User: What chemical problem does this site on the colicin E5-related ribonuclease, a bacterial protein, pose for a nanobody?

Reply: It mixes oily and charged surfaces. Its strands offer valines, a tyrosine and backbone groups that can hydrogen bond, while neighbouring loops put proline and phenylalanine among arginines, lysine and acids. A binder has to cover the nonpolar parts without burying polar groups unpaired. The structures and outcomes here are computed rather than measured, so every statement about binding is a prediction from a modelled interface.

User: These are the sequences, each numbered sequentially rather than by an antibody scheme.

Target: MGGVTKRVTTQFEKKIEKQMGKRGWDKDSVNSTIESPHKTVSTRDTRWNSDGTRRDEPATAYIREDGHYVVRNDNDGTIVQISNLNKADWRSPFE

Starting nanobody: DVQLVESGGGLVQPGGSLRLSCAASESISSDYSIAWYRQGPGEQRELVAVILDERLLAYADSVKGRFTISRDNAKNMVYLLMSNLRPEDTAVYYCNRGSKNPWGQGTQVTVSS

In silico complex, binder last:
Amino acid sequence: MGGVTKRVTTQFEKKIEKQMGKRGWDKDSVNSTIESPHKTVSTRDTRWNSDGTRRDEPATAYIREDGHYVVRNDNDGTIVQISNLNKADWRSPFE
Amino acid sequence: DVQLVESGGGLVQPGGSLRLSCAASESISSDYSIAWYRQGPGEQRELVAVILDERLLAYADSVKGRFTISRDNAKNMVYLLMSNLRPEDTAVYYCNRGSKNPWGQGTQVTVSS
Repeated sequence: MGGVTKRVTTQFEKKIEKQMGKRGWDKDSVNSTIESPHKTVSTRDTRWNSDGTRRDEPATAYIREDGHYVVRNDNDGTIVQISNLNKADWRSPFE
Repeated sequence: DVQLVESGGGLVQPGGSLRLSCAASESISSDYSIAWYRQGPGEQRELVAVILDERLLAYADSVKGRFTISRDNAKNMVYLLMSNLRPEDTAVYYCNRGSKNPWGQGTQVTVSS
């Protein structure tokens, strides 16, 4: 049955790993959001590299029905941003 | 709550450029995303560009390659640099933390020959 789709393995930027628990995420909830998003928005990963150059790589915001999101670099699967599930007055720019 | 005030709109010819400014009443935390929206005549408000933090940007397909969002945290400012403007970019432009927050007055951009 069906084709085989290659996917990059999800991994976490060090800053994001440190933030996950404080922001109410764990690896399972991140993976669930990526696997079954309410919607997605294309974005750009413009993080600075250690050599002083700036990335400009495709990334995707995976957005839940409640507007919370994770952002993954499309090329290498790195989670580069998560929203704060624990912020009571949080507002989504994606609605 | 952080208050946001839009400015920089005006009348411009097609192909022209404008820089919109979004002034924040206090320091903008890296935990907040700031977005630009616009509403054209008879249209619903639509997302134009968002800066999720200093390193993550997204754009509506209709403005990709022409508009640039940026943030200056030292000045509590977010900017939208609009280039190669077209008549269909005519709208009131708003900045906001999210679409459920109260909207400001906006700033009118009119692109007309």

Each mutant is compared with the best design so far, the parent sequence. What do the nanobody mutations D31V and G98N do?

Reply: The modelled interaction gets weaker. In the parent sequence, CDR1's Asp31 forms a salt bridge with target Arg23, and CDR3's Gly98 grazes target Arg91, Ser92 and Pro93. Valine removes the charge and asparagine adds bulk, but the mutant has no reliable pose to show which matters.

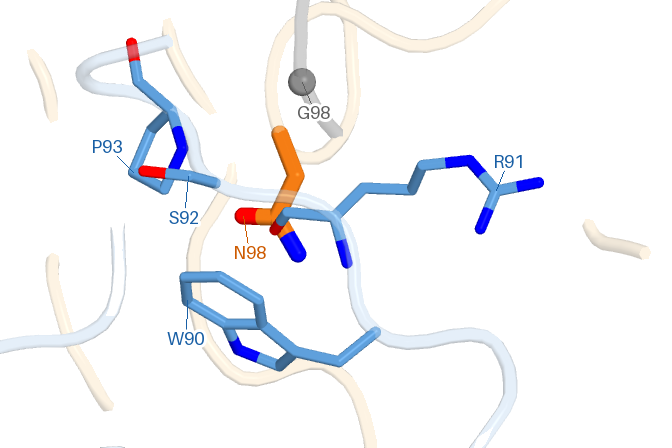
G98N near target Trp90 to Pro93, with the old side chain gray, the new one orange and target residues blue. Throughout, dashed lines are the polar contacts of just the one model drawn; the text goes by what most predictions agree on, which may be fewer bonds.

User: What about D31N with L56Y?

Reply: This mutant ranks lower, again without a dependable pose. Asparagine cannot keep the salt bridge, and tyrosine brings a ring and hydroxyl where CDR2's Leu56 rests on target Val71, Val80 and Gln81. Either could be responsible.

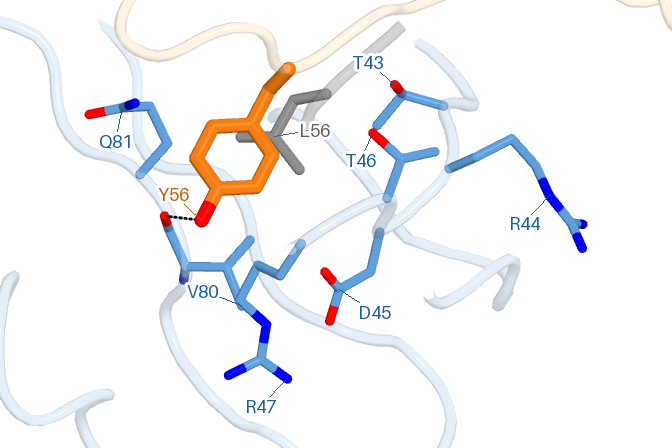
L56Y among target Arg47, Val80 and Gln81.

User: And D53L with L57P, both in CDR2?

Reply: The modelled interaction gets much stronger, and this becomes the parent sequence. Asp53 hydrogen bonds to target Gln81, whereas Leu53 uses its backbone to bond with both Gln81 and Tyr69. Proline, lacking an amide hydrogen, gives up Leu57's backbone pairing with target Arg44 but keeps the bond to Thr43. The pose shifts, bringing nanobody Tyr59 and Asp61 into hydrogen bonds with target Ser42, while salt bridges to target Arg23 and Glu13 disappear. A stiffer, less charged CDR2 may sit better, though neither mutation is isolated.

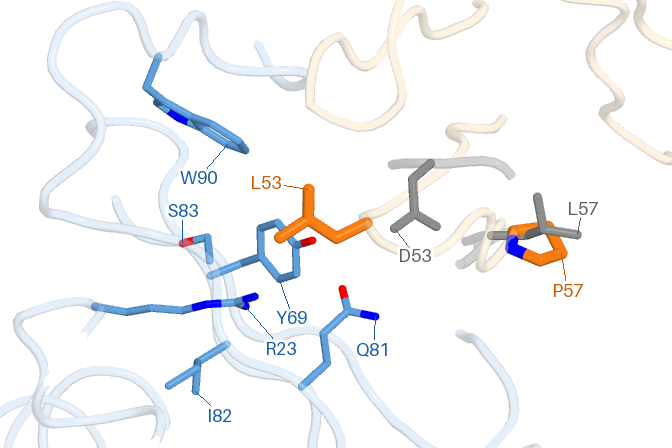
D53L and L57P, with target Tyr69, Gln81 and Ile82.

User: How do L53S and P57T fare at those same positions?

Reply: They come out far behind in the prediction. Ser53 only brushes target Gln81, and the nanobody's bonds to target Ser42 vanish. Thr57 recovers the backbone pairing with target Arg44, which apparently does not make up for the losses.

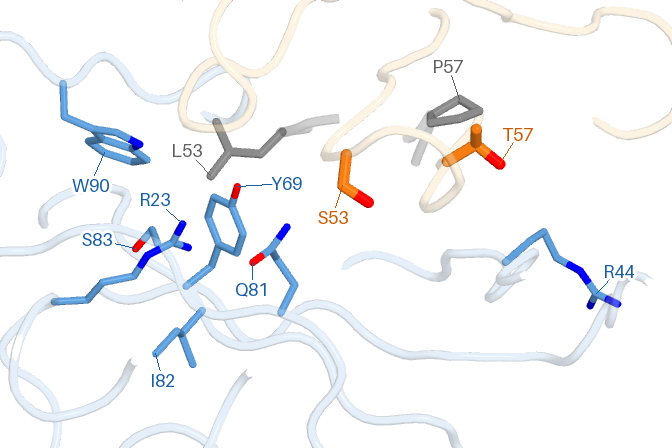
L53S and P57T, with target Arg44, Tyr69 and Gln81.

User: Suppose L53D and P57L restore the original residues, alongside D31I and A58M.

Reply: That mutant ranks far lower. Ile31 loses the salt bridge Asp31 now makes with target Lys87. Asp53 pairs with target Lys15 and bonds to Gln81, but no longer to Tyr69. Leu57 retains the bond to target Thr43, and Met58 touches target Val41 as alanine does. The result fits a preference for Leu53 and Pro57 without proving it.

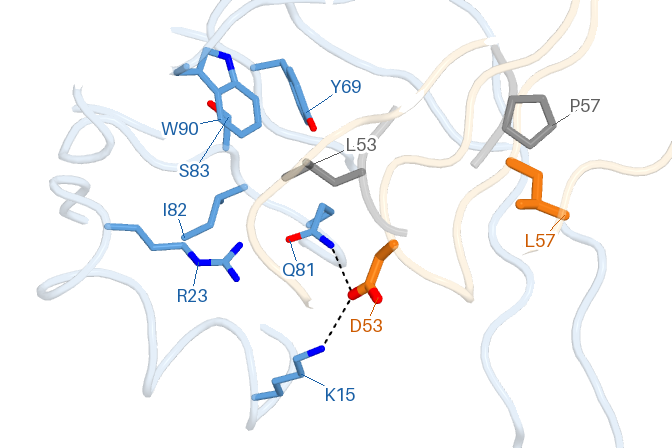
L53D and P57L, with target Lys15, Tyr69 and Gln81.

User: What happens with L52M in CDR2 and S99H in CDR3?

Reply: The modelled interaction weakens. Met52 keeps leucine's contacts with target Tyr69 and Phe94 and adds Thr43. His99 stays against target Glu95 and gains a backbone bond to Ser92. The bonds to target Ser42 are lost, however, so local gains need not improve the whole interface.

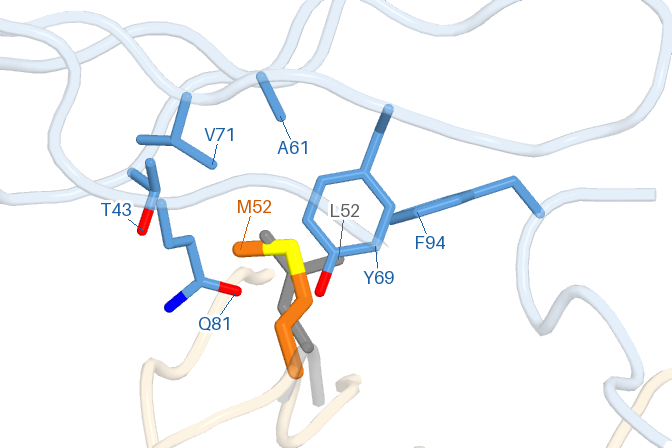
L52M beside target Thr43, Tyr69 and Phe94.

User: And P57S with Y59T?

Reply: The pair falls far behind in the prediction. Ser57 still bonds to target Thr43, but Thr59 loses tyrosine's backbone pairing with target Ser42. Giving up proline's rigidity or tyrosine's bulk may loosen this stretch of CDR2.

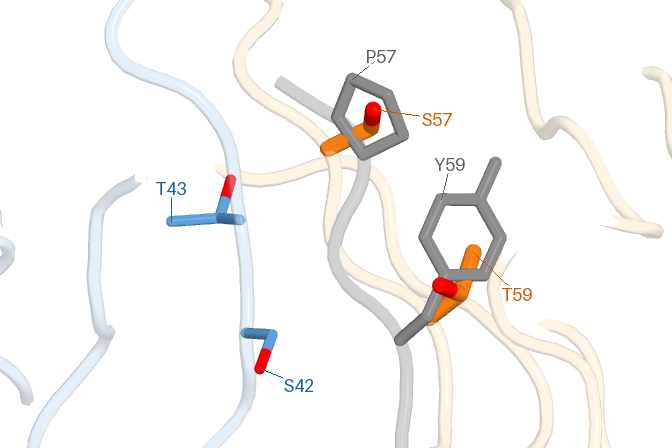
P57S and Y59T beside target Ser42 and Thr43.

User: How about D31I, L53S, A58I and S99R?

Reply: The modelled interaction is much weaker. Ile31 forfeits the salt bridge to target Lys87, and Ser53 bonds to target Gln81 but not Tyr69. Ile58 adds contact with target Phe94, and Arg99 with Pro93, yet nanobody Leu52 leaves Phe94 and the Ser42 bonds go. Helpful and harmful mutations could be mixed here.

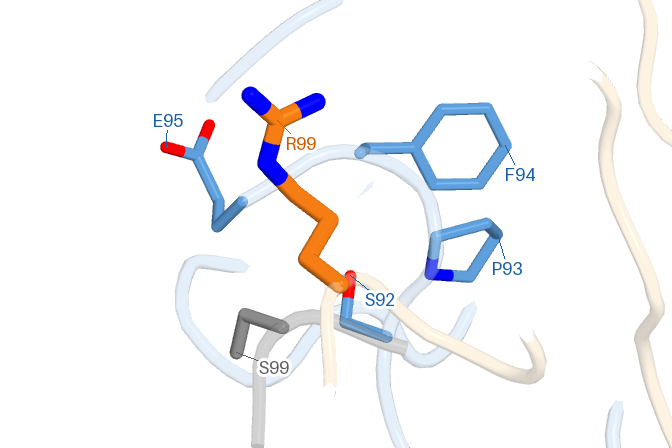
S99R near target Pro93, Phe94 and Glu95.

User: What do L52W and S99N give?

Reply: A far lower rank in the prediction, and no trustworthy pose. Nanobody Leu52 normally nestles against target Tyr69 and Phe94, where tryptophan may be too large. Asn99's effect near target Glu95 cannot be separated from that.

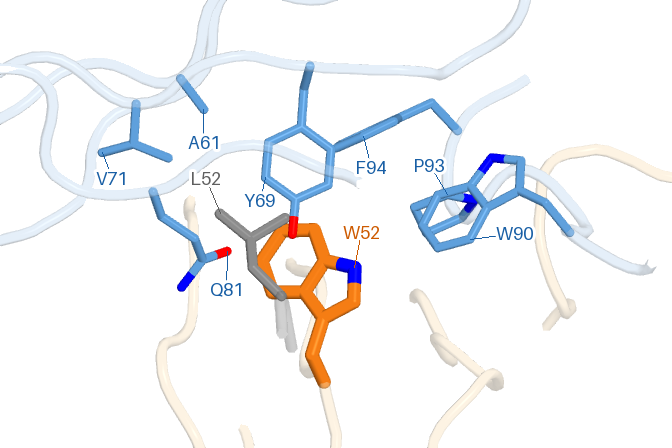
L52W among target Tyr69, Trp90 and Phe94.

User: And D31E, L52S, A58I and R97K?

Reply: This mutant also ranks far lower, with its placement uncertain. Glu31 and Lys97 preserve charge but alter reach near target Lys87 and Arg91, and Ile58 adds bulk by Val41. Ser52 removes a nonpolar partner for target Tyr69 and Phe94, a plausible but unproven cause.

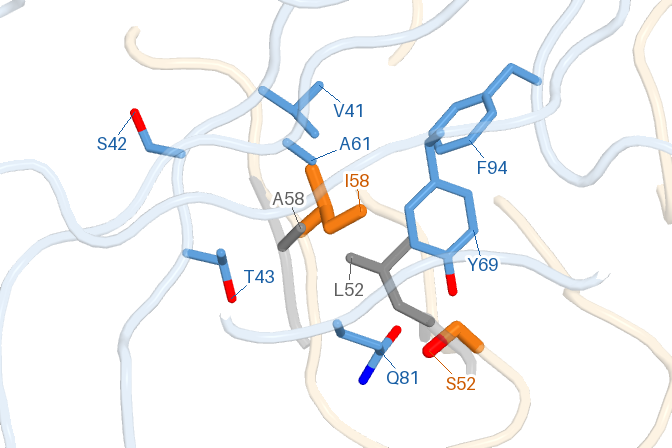
A58I and L52S, with target Val41, Tyr69 and Phe94.

User: What about Y32M, L52M, L53F and S99T?

Reply: They come out behind in the prediction. Phe53 lies against target Arg23, Gln81 and Ser83 but loses leucine's backbone bonds, and the Ser42 bonds go too. Met52 and Thr99 preserve their predecessors' contacts, while Met32 loses tyrosine's faint touch on target Arg91. The ring at 53 may displace the loop.

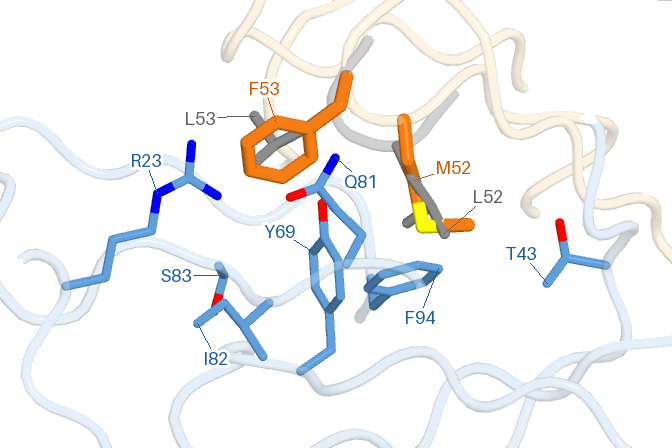
L53F and L52M, with target Arg23, Tyr69, Gln81 and Phe94.

User: Does anything change with E54L and S99G?

Reply: The modelled interaction gets weaker. Leu54 finds no lasting partner where glutamate skims target Gln81, and Gly99 gives up serine's contact with target Glu95. Nanobody Leu53 also loses its backbone bonds, and Val50 leaves target Phe94, suggesting effects beyond the mutated positions.

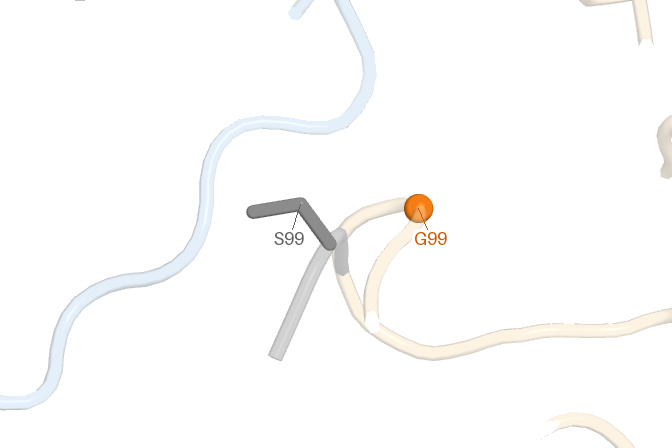
S99G, with no target residue close enough to be drawn.

User: How does the combination D31S, L52A, L56R and Y59L do?

Reply: It ranks far lower, and the model cannot place it with confidence. Ser31 lacks the charge for target Lys87, Ala52 offers little to Tyr69 and Phe94, Arg56 brings positive charge near target Arg44, and Leu59 replaces the tyrosine paired with Ser42. Any of these might contribute.

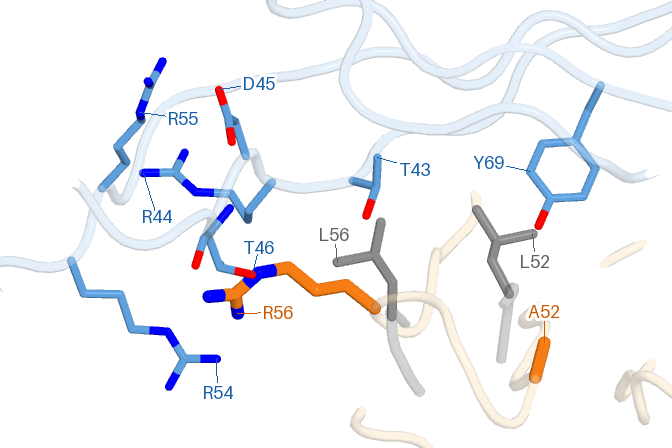
L52A and L56R, with target Thr43, Arg44 and Tyr69.

User: And Y32V with A58M?

Reply: The prediction puts this mutant behind. Met58 reaches beyond target Val41 to Thr43, Ala61 and Phe94, while Val32 loses the light contact with target Arg91. The nanobody's bonds to target Tyr69 and Ser42 disappear, so the long methionine may fill space at the expense of fit.

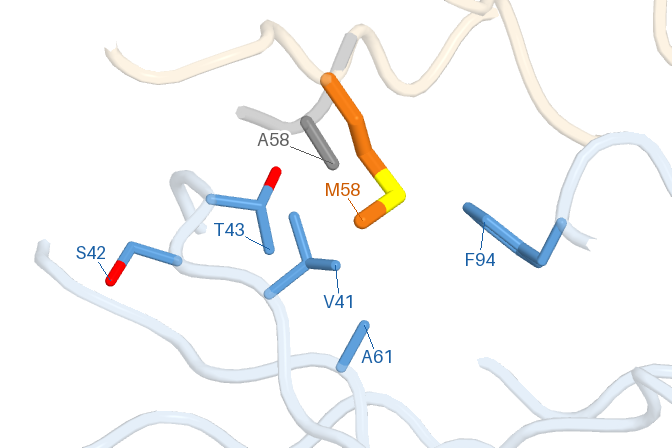
A58M among target Val41, Thr43, Ala61 and Phe94.

User: What happens with Y32D, A58I, S99P and N101S?

Reply: The modelled interaction gets stronger, making this the parent sequence. Asp32 forms a salt bridge with target Lys87, despite nearby Asp89. Ile58 extends from target Val41 to Phe94, Pro99 adds target Pro93 to the Glu95 contact, and previously idle position 101 now hydrogen bonds to target Arg91. Nanobody Glu54 also engages target Gln19 and Arg23. The Ser42 bonds are lost here too, so they are not essential. Ile58 also appears in mutants that rank far lower, and the credit belongs to the combination.

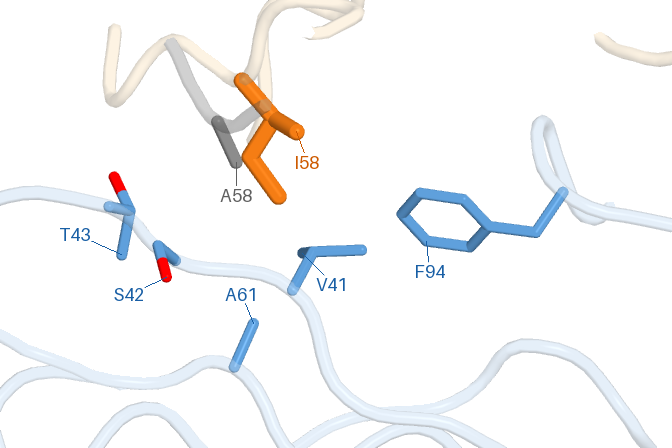
A58I beside target Val41 and Phe94.

User: How about L53I, E54Y, L56I and R97T?

Reply: These land far behind in the prediction. Ile53 loses the backbone bonds to target Tyr69 and Gln81, Tyr54 loses Gln19 and Arg23, and Ile56 trades Val71 for Val80. Thr97 gives up arginine's salt bridge and backbone hydrogen bond to target Asp89. Those losses seem to outweigh any relief from repulsion by target Lys87 and Arg91.

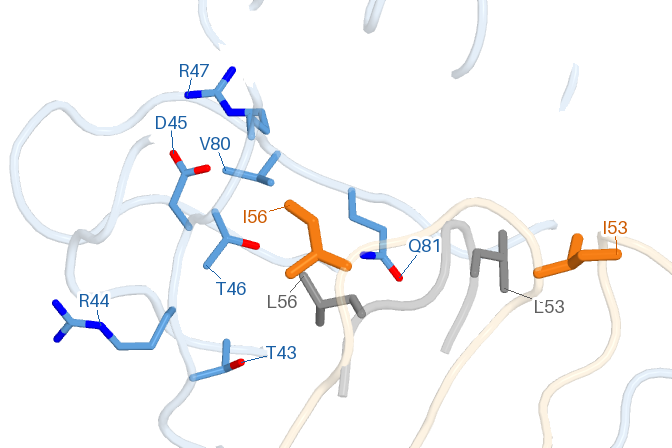
L56I and L53I, with target Thr43, Val80 and Gln81.

User: And P99Y with S101Q in CDR3?

Reply: The predicted ranking is about level, and the parent sequence stays. Tyr99 swaps contact with target Pro93 for a backbone bond to Ser92, and Gln101 keeps the bond to target Arg91. Nanobody Glu54 loses its partners, so gains and losses may cancel.

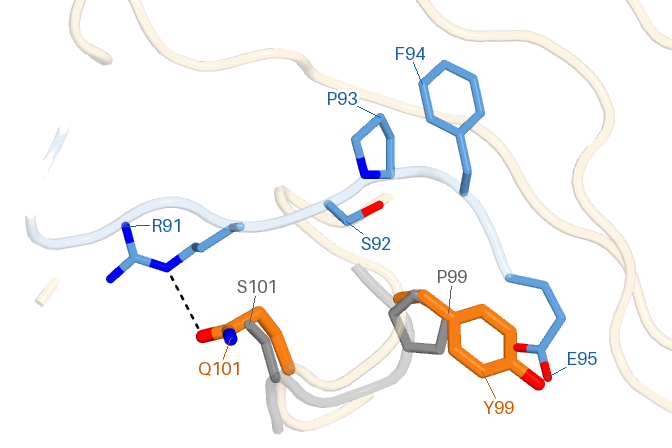
P99Y and S101Q along target Arg91 to Glu95.

User: What do L56F and K100R do?

Reply: This mutant ranks higher and becomes the parent sequence. Leu56 contacts target Val71, whereas the broad ring of Phe56 also covers Asp45, Arg47, Val80 and Gln81. Nanobody Arg55 gains backbone pairing with target Thr46, and Asp31 bridges to target Arg23, although Asp32 loses its bridge to Lys87. Arg100 only skims target Arg91 and Glu95, so phenylalanine is the likelier contributor. The earlier Tyr56 differs in its hydroxyl, parent sequence and accompanying mutation.

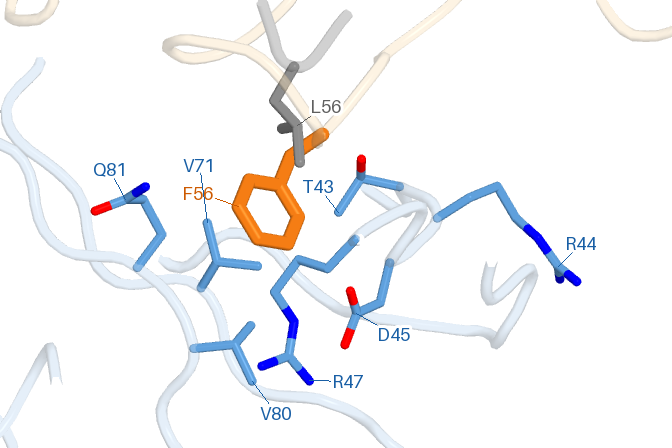
L56F among target Asp45, Arg47, Val71, Val80 and Gln81.

User: And R55D with F56I?

Reply: The modelled interaction becomes weaker, so neither is kept. Asp55 loses arginine's backbone bonds to target Thr46 and its contact with Arg47, even though an acid might seem suited to that basic neighbour. Ile56 reaches only target Thr43 and Val80. Both shorter side chains probably leave this surface less well covered.

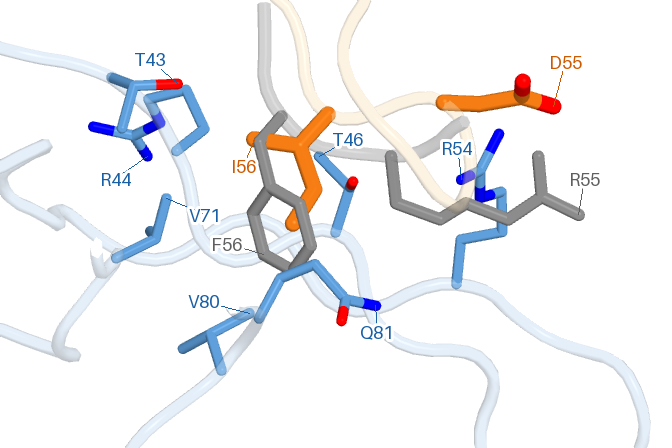
F56I and R55D, with target Thr43, Thr46 and Val80.

User: Which design is best overall?

Reply: The one carrying Y32D, D53L, L56F, L57P, A58I, S99P, K100R and N101S. It ranks far above the starting nanobody in the prediction, with a confidently modelled interface.

Final sequence: DVQLVESGGGLVQPGGSLRLSCAASESISSDDSIAWYRQGPGEQRELVAVILLERFPIYADSVKGRFTISRDNAKNMVYLLMSNLRPEDTAVYYCNRGPRSPWGQGTQVTVSS

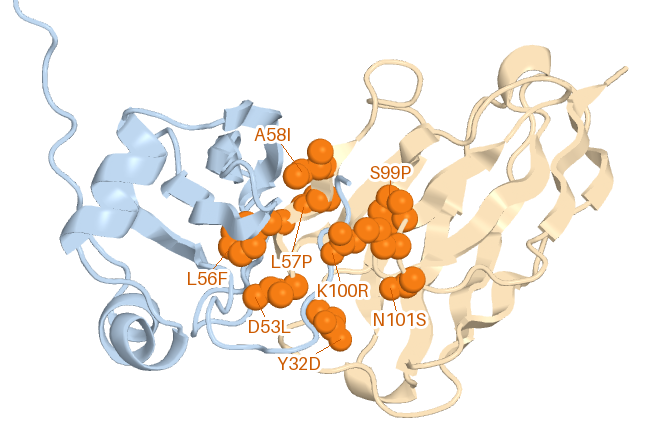
The whole final complex, with the target pale blue, the nanobody pale orange and side chains that differ from the start as orange spheres.

User: So what does this target want from a binder?

Reply: The predictions favor a largely nonpolar CDR2 laid along the target's strands. That means leucine at 52 against target Tyr69 and Phe94, leucine at 53 by Gln81, phenylalanine at 56 over Val71 and Val80, proline at 57 by Thr43 and Arg44, and isoleucine at 58 against Val41 and Phe94. Nanobody Arg55 adds backbone bonds to target Thr46.

Around that core, they favor matched polar partners: an acid at nanobody position 31 for target Arg23, arginine at 97 for Asp89, and a hydrogen bonding side chain at 101 for Arg91. Target Pro93 is held by nanobody Ser33, Tyr37, Val50 and Pro99, though tyrosine at 99 with glutamine at 101 does about as well.

Mutants that resize Leu52, replace Leu53 or Pro57, put isoleucine at 56 or remove the charge at 31 all rank lower, so the predictions favor avoiding those changes. Since mutations always arrive together, each preference for a single position remains an inference.